The target is a bacterial pyridoxamine 5'-phosphate oxidase N-terminal domain-containing protein: MAPGWAWIEKELWCATYEATDKVAQLRKVPYAEYCFCNKDGLHVRIAGGCTISSDNADKLRLYEANAGLKDHIDDPALPEYVVIRLKPESIRLMNPPDLAYQNIKPE

The starting nanobody, numbered sequentially like the target, is: QVQLQESGGGLVQPGGSLRLSCAASGFTISDYANRWYRQAPGEEREFVAFIRANSDDTNYADSVKGRFTISRDNGKNTLYLQMNSLKPEDTAVYFCVARFSLFRKSWGQGTQVTVSS

The two are predicted to dock like this:
Amino acid sequence: MAPGWAWIEKELWCATYEATDKVAQLRKVPYAEYCFCNKDGLHVRIAGGCTISSDNADKLRLYEANAGLKDHIDDPALPEYVVIRLKPESIRLMNPPDLAYQNIKPE
Amino acid sequence: QVQLQESGGGLVQPGGSLRLSCAASGFTISDYANRWYRQAPGEEREFVAFIRANSDDTNYADSVKGRFTISRDNGKNTLYLQMNSLKPEDTAVYFCVARFSLFRKSWGQGTQVTVSS
């Protein structure tokens, strides 16, 4: 299931439940990779360094930017709602016929 | 399977006390954020109390602060709402809720509290 996410100021912002193994892991190693898949089977993996924000301004900004969040969260100030802010460092694409990821760019 | 079952509701006079219980099965109650809500006839559900996952941090609606206390007993896997100094406006069906993710939560069936002389 796709989390509530949006691109904000060149970062990938993702709505996240605070009490998850993902958040606990990020507090130890602040790096994540997200996978997005469309109905045609295209996979996009976006990876980078992360911060975890509990700032209500950030939470509201993401809530307003992603219309789907309102179907699940009636109060953007919920304490268990946090925002993972990911700065992209790599983007990889895989088309179904290739079954291989393209790395956009290391240097 | 996840279940939440409330109990402890009833009829009580103004100024009285009740303790509501919410027994959890299929999951560990303290691993998740838990809340009590209430709903009076013809009204929307109203937030009452919150207790944070893996923590003793709590928060309350202004209308119940100082009178109600949310807590857990992890040995019994049960959430509680201690309600003191009850008023007629506290009359409602009370529901417990556990939130498993931003996209999934489970509600109990509710227990009726009636405060009337």

All structures and outcomes here come from computer predictions, with nothing measured.

Should we expect N54G/D57T/K105S to boost binding? The binder's N54, in CDR2, only grazes target A19, while D57 in CDR2 and K105 in CDR3 make no lasting contact. No, expect a steep decline. The mutant has no reliable predicted pose, so the starting design remains the parent, the design on which mutations are tried. Such sparse contacts do not explain the drop.

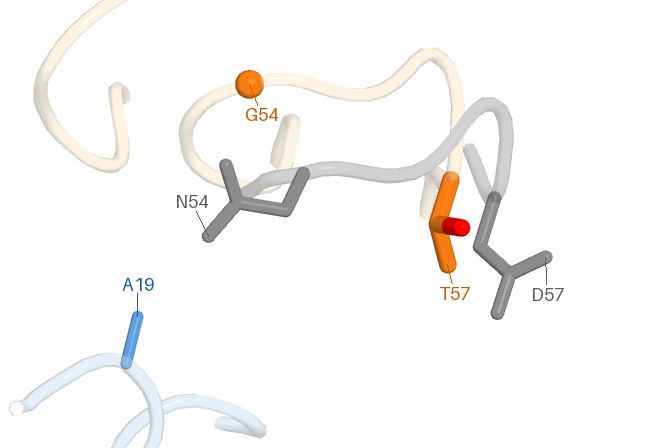
N54G and D57T near target A19, with old side chains in gray, new ones in orange and target residues in blue. Only one of the repeated predictions is pictured each time, with dashes for its possible hydrogen bonds; only those that persist from model to model count as bonds in the text.

Would S101V outcompete the parent in the model? The binder's S101 sits in CDR3 and just brushes target Y17. No, plausibly it would lose by a wide margin, and it is set aside. The model cannot place it with confidence. Valine branches close to the backbone, which may restrict the loop's shape and disturb its neighbors.

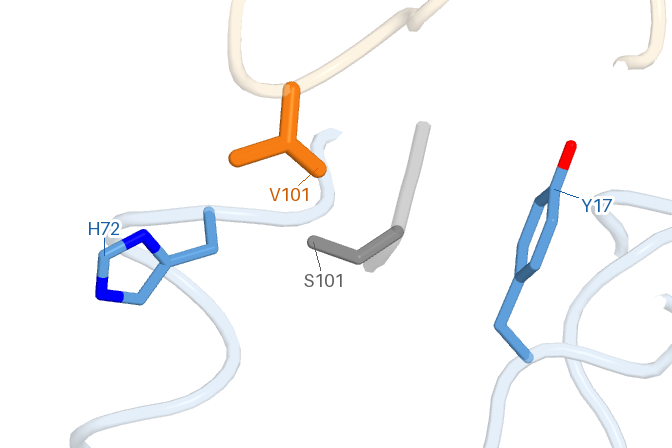
S101V overlaid on the parent's pose, with target Y17 and H72.

Does F50L/R52Y lose predicted affinity? In CDR2, F50 rests against target P79 and R52 forms a salt bridge with target E18. Yes, much of the predicted affinity is lost, and the parent stays. No dependable pose emerges. Leucine offers proline less surface and tyrosine lacks arginine's positive charge, but the two effects cannot be separated here.

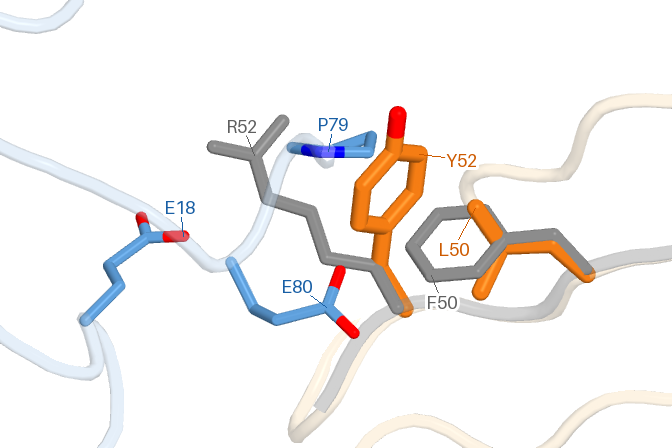
R52Y and F50L overlaid on the parent's pose, with target E18, P79 and E80.

Is S101G likely to boost binding? It removes the small CDR3 side chain that brushes target Y17. No, expect a large decline, with no convincing pose and no change of parent. Glycine may leave the loop too flexible. Since valine also fares badly, this position may matter more for backbone shape than for its faint contact.

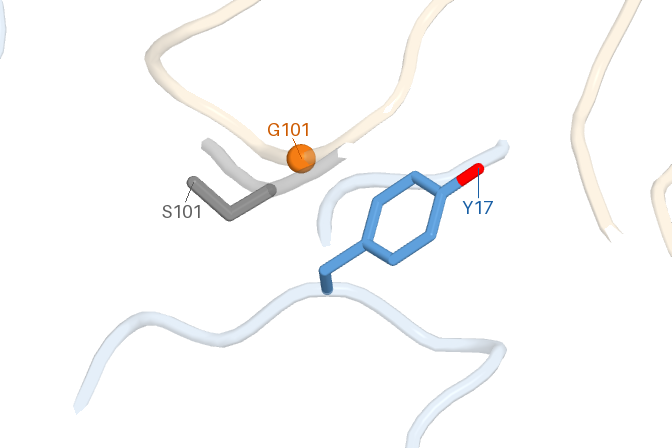
S101G beside target Y17.

Would Y32S/R99K beat the parent in a predicted contest for the target? Y32, in CDR1, lies against target Y17. R99, in CDR3, makes a backbone hydrogen bond to Y17, packs against Y17 and E80, and forms a salt bridge with E80. No, plausibly it would lose heavily, so it is dropped. Its placement is uncertain. Serine gives up an aromatic ring, and lysine keeps the charge but lacks arginine's flat, hydrogen-bonding tip. Either could weaken the hold around Y17.

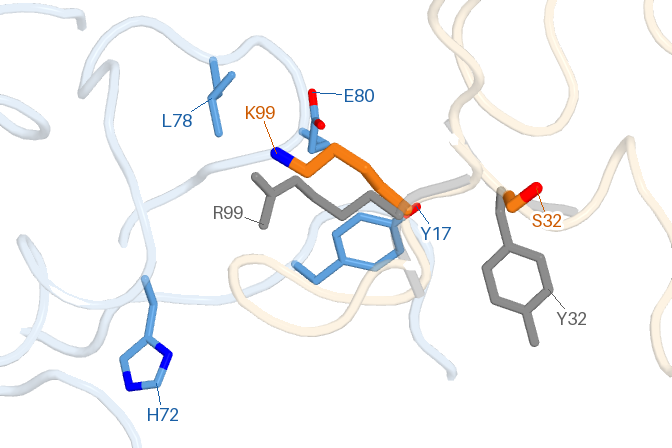
R99K and Y32S overlaid on the parent's pose, with target Y17, H72, L78 and E80.

Does A33F/S101E give up affinity in the prediction? A33, in CDR1, makes a backbone hydrogen bond to target Y17 and touches E80, while S101 grazes Y17. No, predicted affinity is about the same, and the parent is retained.

F33 keeps the alanine's contacts and adds packing against Y17 and P79, while E101 still only grazes Y17. The binder's L102 gains contact with target E80, and F103 with target I73, yet these additions bring no net benefit. Position 33 appears to have room for a ring. Glutamate at 101, neither as flexible as glycine nor branched near the backbone like valine, may preserve the loop's shape.

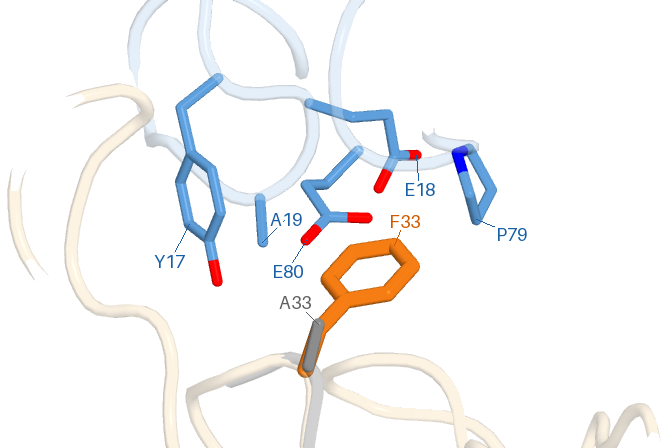
A33F among target Y17, E18, A19, P79 and E80.

Should D57T/R99M/R104G be expected to strengthen binding? D57 and the CDR3 residue R104 have no consistent contact, whereas R99 engages target Y17 and E80. No, expect a sharp fall, which leaves the parent in place. The model finds no trustworthy pose. Methionine cannot form a salt bridge with E80, making R99M a natural suspect, though the other mutations could contribute.

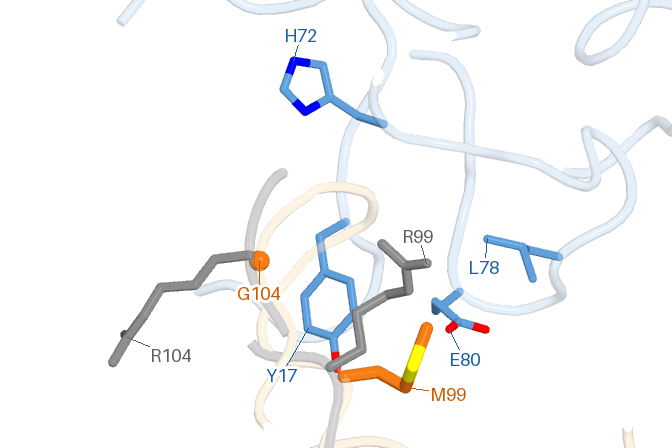
R99M and R104G overlaid on the parent's pose, with target Y17, H72, L78 and E80.

Might D31L/F100N outcompete the parent in the model? D31 in CDR1 skims target A19, and F100 in CDR3 skims target Y17. No, plausibly it would fall far behind, and it is discarded. No well-defined complex is predicted. These light contacts offer little explanation, although swapping polar and hydrophobic character at both sites might unsettle the loops.

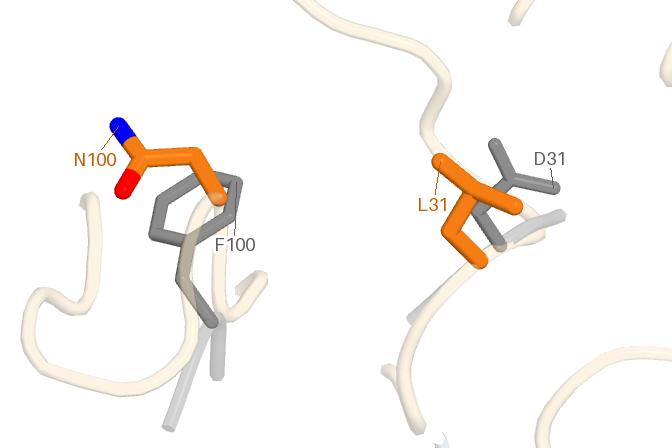
D31L and F100N overlaid on the parent's pose, with no target residue close enough to be drawn.

Does F50L/R52Q/N54R lose modelled affinity? These CDR2 positions supply the packing against target P79, the salt bridge to E18 and a glancing touch on A19, respectively. Yes, the predicted loss is large, and the parent is unchanged. The pose is again unreliable. This mutant shares both F50L and the removal of R52 with F50L/R52Y, so the comparison cannot single out a cause.

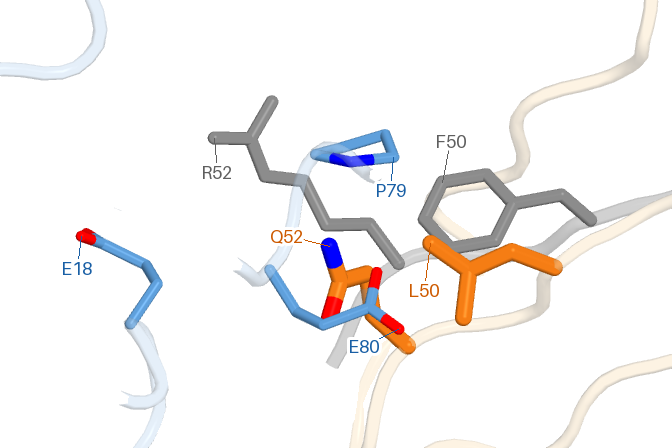
R52Q and F50L with target E18, P79 and E80.

Should we expect a boost in binding from N54K? The asparagine in CDR2 makes only marginal contact with target A19. Yes, a boost is likely, and this mutant becomes the parent. K54 now packs against A19. Its longer chain probably closes the gap, and its positive charge may suit a stretch of target containing the acidic E18 and D21. As a lone mutation, it can take the credit.

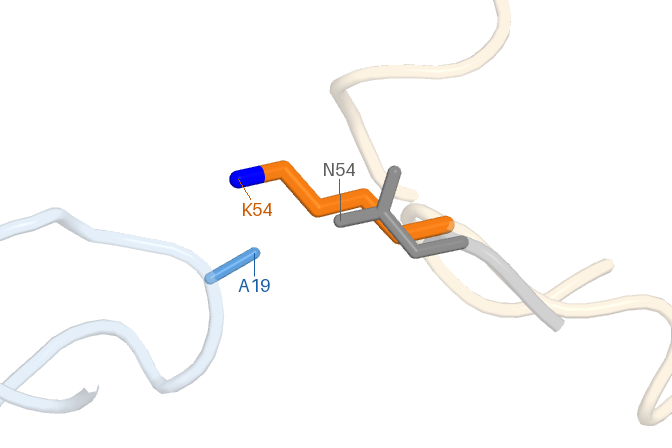
N54K beside target A19.

Would Y32M/F100I/F103M outcompete this new parent in the model? Y32 leans on target Y17, F100 grazes it, and F103 in CDR3 lies against target P3, L69 and H72. No, plausibly it would lose badly, so the N54K parent stays. The mutant cannot be positioned reliably. All three replacements are hydrophobic, which suggests that greasiness alone cannot stand in for the shape of at least one of the rings.

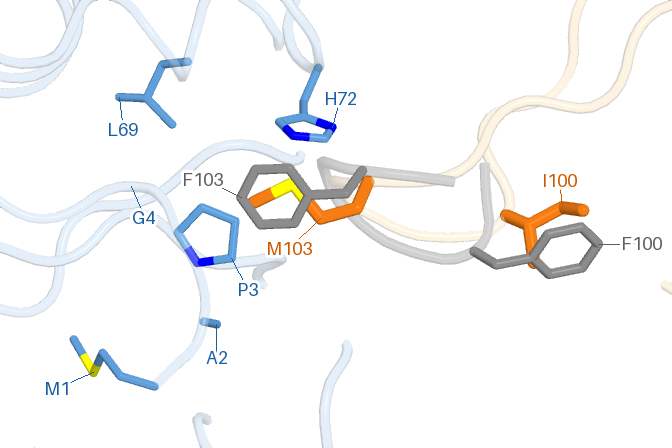
F103M and F100I with target residues including P3, L69 and H72.

Is predicted affinity lost with R52F/L102V? R52 pairs with target E18, while L102 in CDR3 nestles among target A15, T16, Y17, I73 and Y81. Yes, a great deal is lost in the prediction, and neither mutation is kept. No credible pose results. The shorter valine may underfill the leucine's niche, and phenylalanine cannot pair with a charge, so either could be responsible.

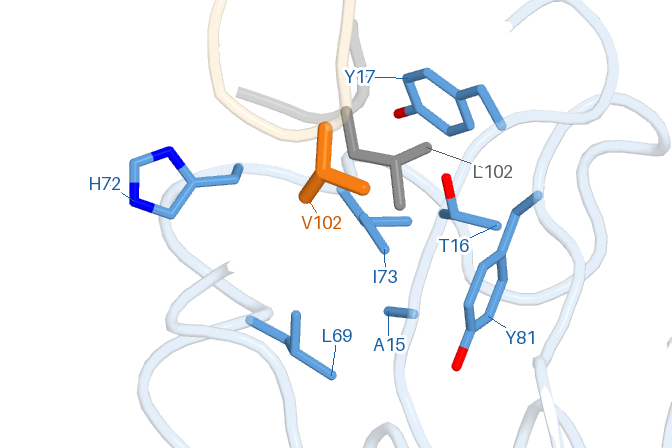
L102V among target A15, T16, Y17, L69, H72, I73 and Y81.

Can we expect Y32W/L102W to boost binding? Y32 contacts target Y17, and L102 occupies the niche lined by Y17, I73 and Y81. No, expect a severe decline, so the parent carries on. The model settles on no firm pose. Tryptophan may be too bulky at either site. Together with the valine mutant, this hints at a close size requirement at 102, although neither mutation is tested alone.

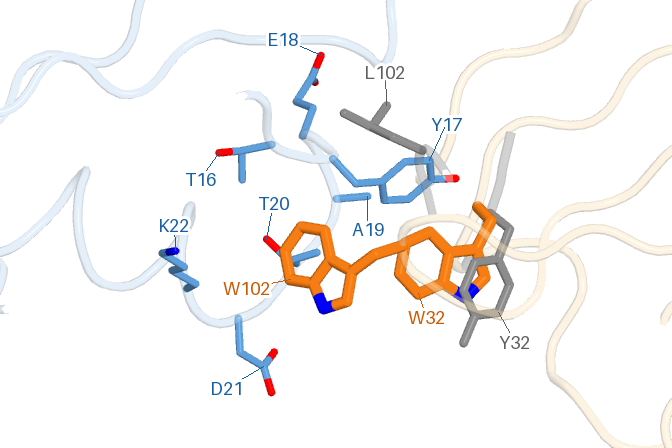
L102W and Y32W overlaid on the parent's pose, with target residues T16 through K22.

Would A33Y/F100L come out ahead of the parent in the model? A33 touches target E80 and makes its backbone hydrogen bond to Y17, which F100 only skims. Yes, plausibly it would, and both mutations enter the parent.

Y33 keeps the backbone bond, packs against P79 and E80, and adds a hydrogen bond to target E18. L100 has no persistent contact, L102 gains contact with E80, and K54 loses its packing against A19. Tyrosine's hydroxyl, which phenylalanine lacks, could explain why this mutant improves where A33F/S101E does not. However, the accompanying mutations and the parents also differ.

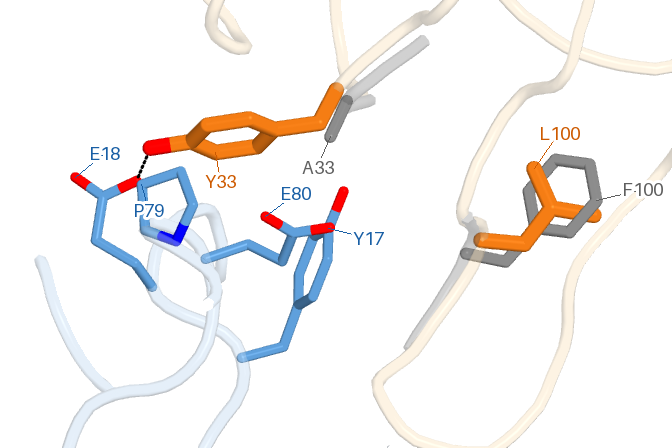
A33Y and F100L with target Y17, E18, P79 and E80.

Does D31S/F50L/F103W lose predicted affinity? D31 brushes target A19, F50 rests on P79, and F103 in this parent contacts L69 and H72. No, it is predicted to gain affinity, and it takes over as the parent.

W103 keeps the contacts with L69 and H72 and also reaches target A2 and P3, so its broader ring is a plausible source of the gain, though it is not isolated. The binder's Y33 adds packing against Y17 and A19. S31 still only brushes A19, L50 has just a light touch on P79, and R52 loses its salt bridge to E18. Neither that bridge nor the ring at 50 seems essential in this setting, so F50L's presence in earlier weaker predictions does not rule it out.

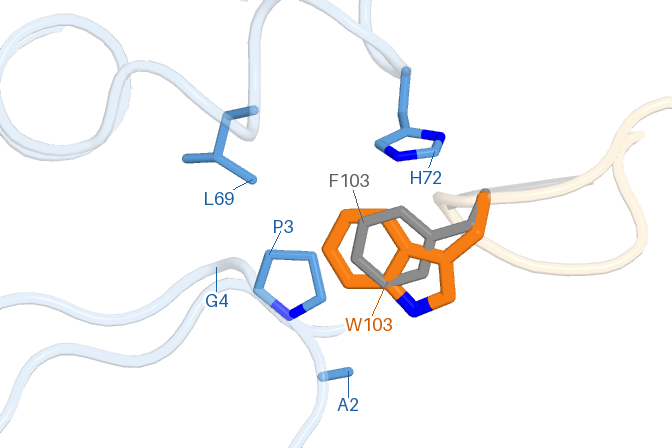
F103W with target A2, P3, G4, L69 and H72.

Should we expect Y32I/Y33F/R35F to boost binding? In CDR1, Y32 packs against target Y17, and R35 forms a salt bridge with E80. Y33 hydrogen-bonds to E18 and, through the backbone, to Y17, while packing against Y17, A19, P79 and E80. No, expect a large decline, and the parent stands. The mutant yields no secure pose. It removes a ring, a hydrogen-bonding hydroxyl and a positive charge together. Since F33 is tolerated in an earlier mutant, the changes at 32 and 35 are perhaps the stronger suspects.

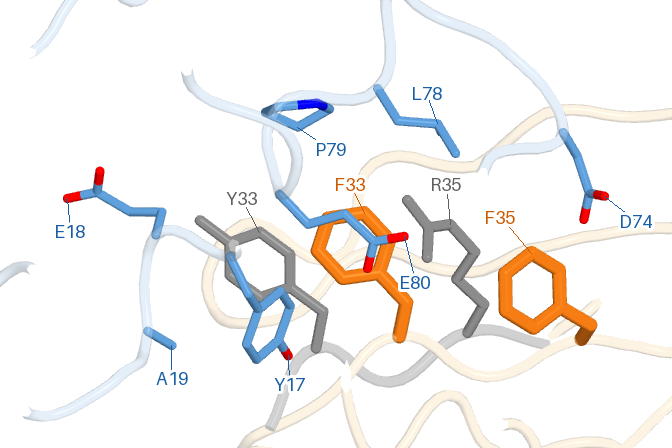
Y33F and R35F with target residues including Y17, E18, P79 and E80.

The best design overall carries D31S/A33Y/F50L/N54K/F100L/F103W. It is predicted to bind far better than the starting design, with a confidently modelled interface in which K54 forms a salt bridge with target D21.

Its sequence is: QVQLQESGGGLVQPGGSLRLSCAASGFTISSYYNRWYRQAPGEEREFVALIRAKSDDTNYADSVKGRFTISRDNGKNTLYLQMNSLKPEDTAVYFCVARLSLWRKSWGQGTQVTVSS

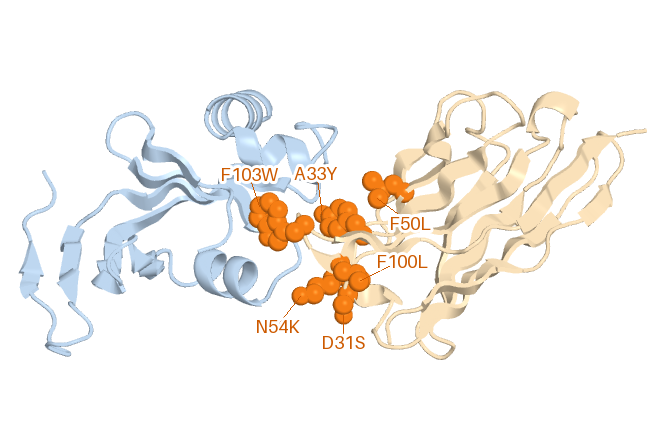
The whole final complex, with the target in pale blue, the binder in pale orange and side chains that differ from the start as orange spheres.

The predictions favor a binder that surrounds Y17 on the target's strand and offers positive charge to E80 in a nearby loop. Binder Y32, Y33 and R99 all pack against Y17, with backbone hydrogen bonds from positions 33 and 99, while the arginines at 35 and 99 pair with E80. Tyrosine suits position 33, where it can both cover P79 and hydrogen-bond to E18, and lysine suits 54, within reach of A19 and D21. In CDR3, the favored side chains are a medium-sized hydrophobic leucine at 102, among target A15, T16, Y17, I73 and Y81, and a broad tryptophan at 103, against A2, P3, L69 and H72.

The predictions most clearly disfavor glycine or valine at 101. They also caution against replacing Y32, R35, R52 or R99, or resizing L102, although those mutations appear only in combinations and their individual costs remain uncertain.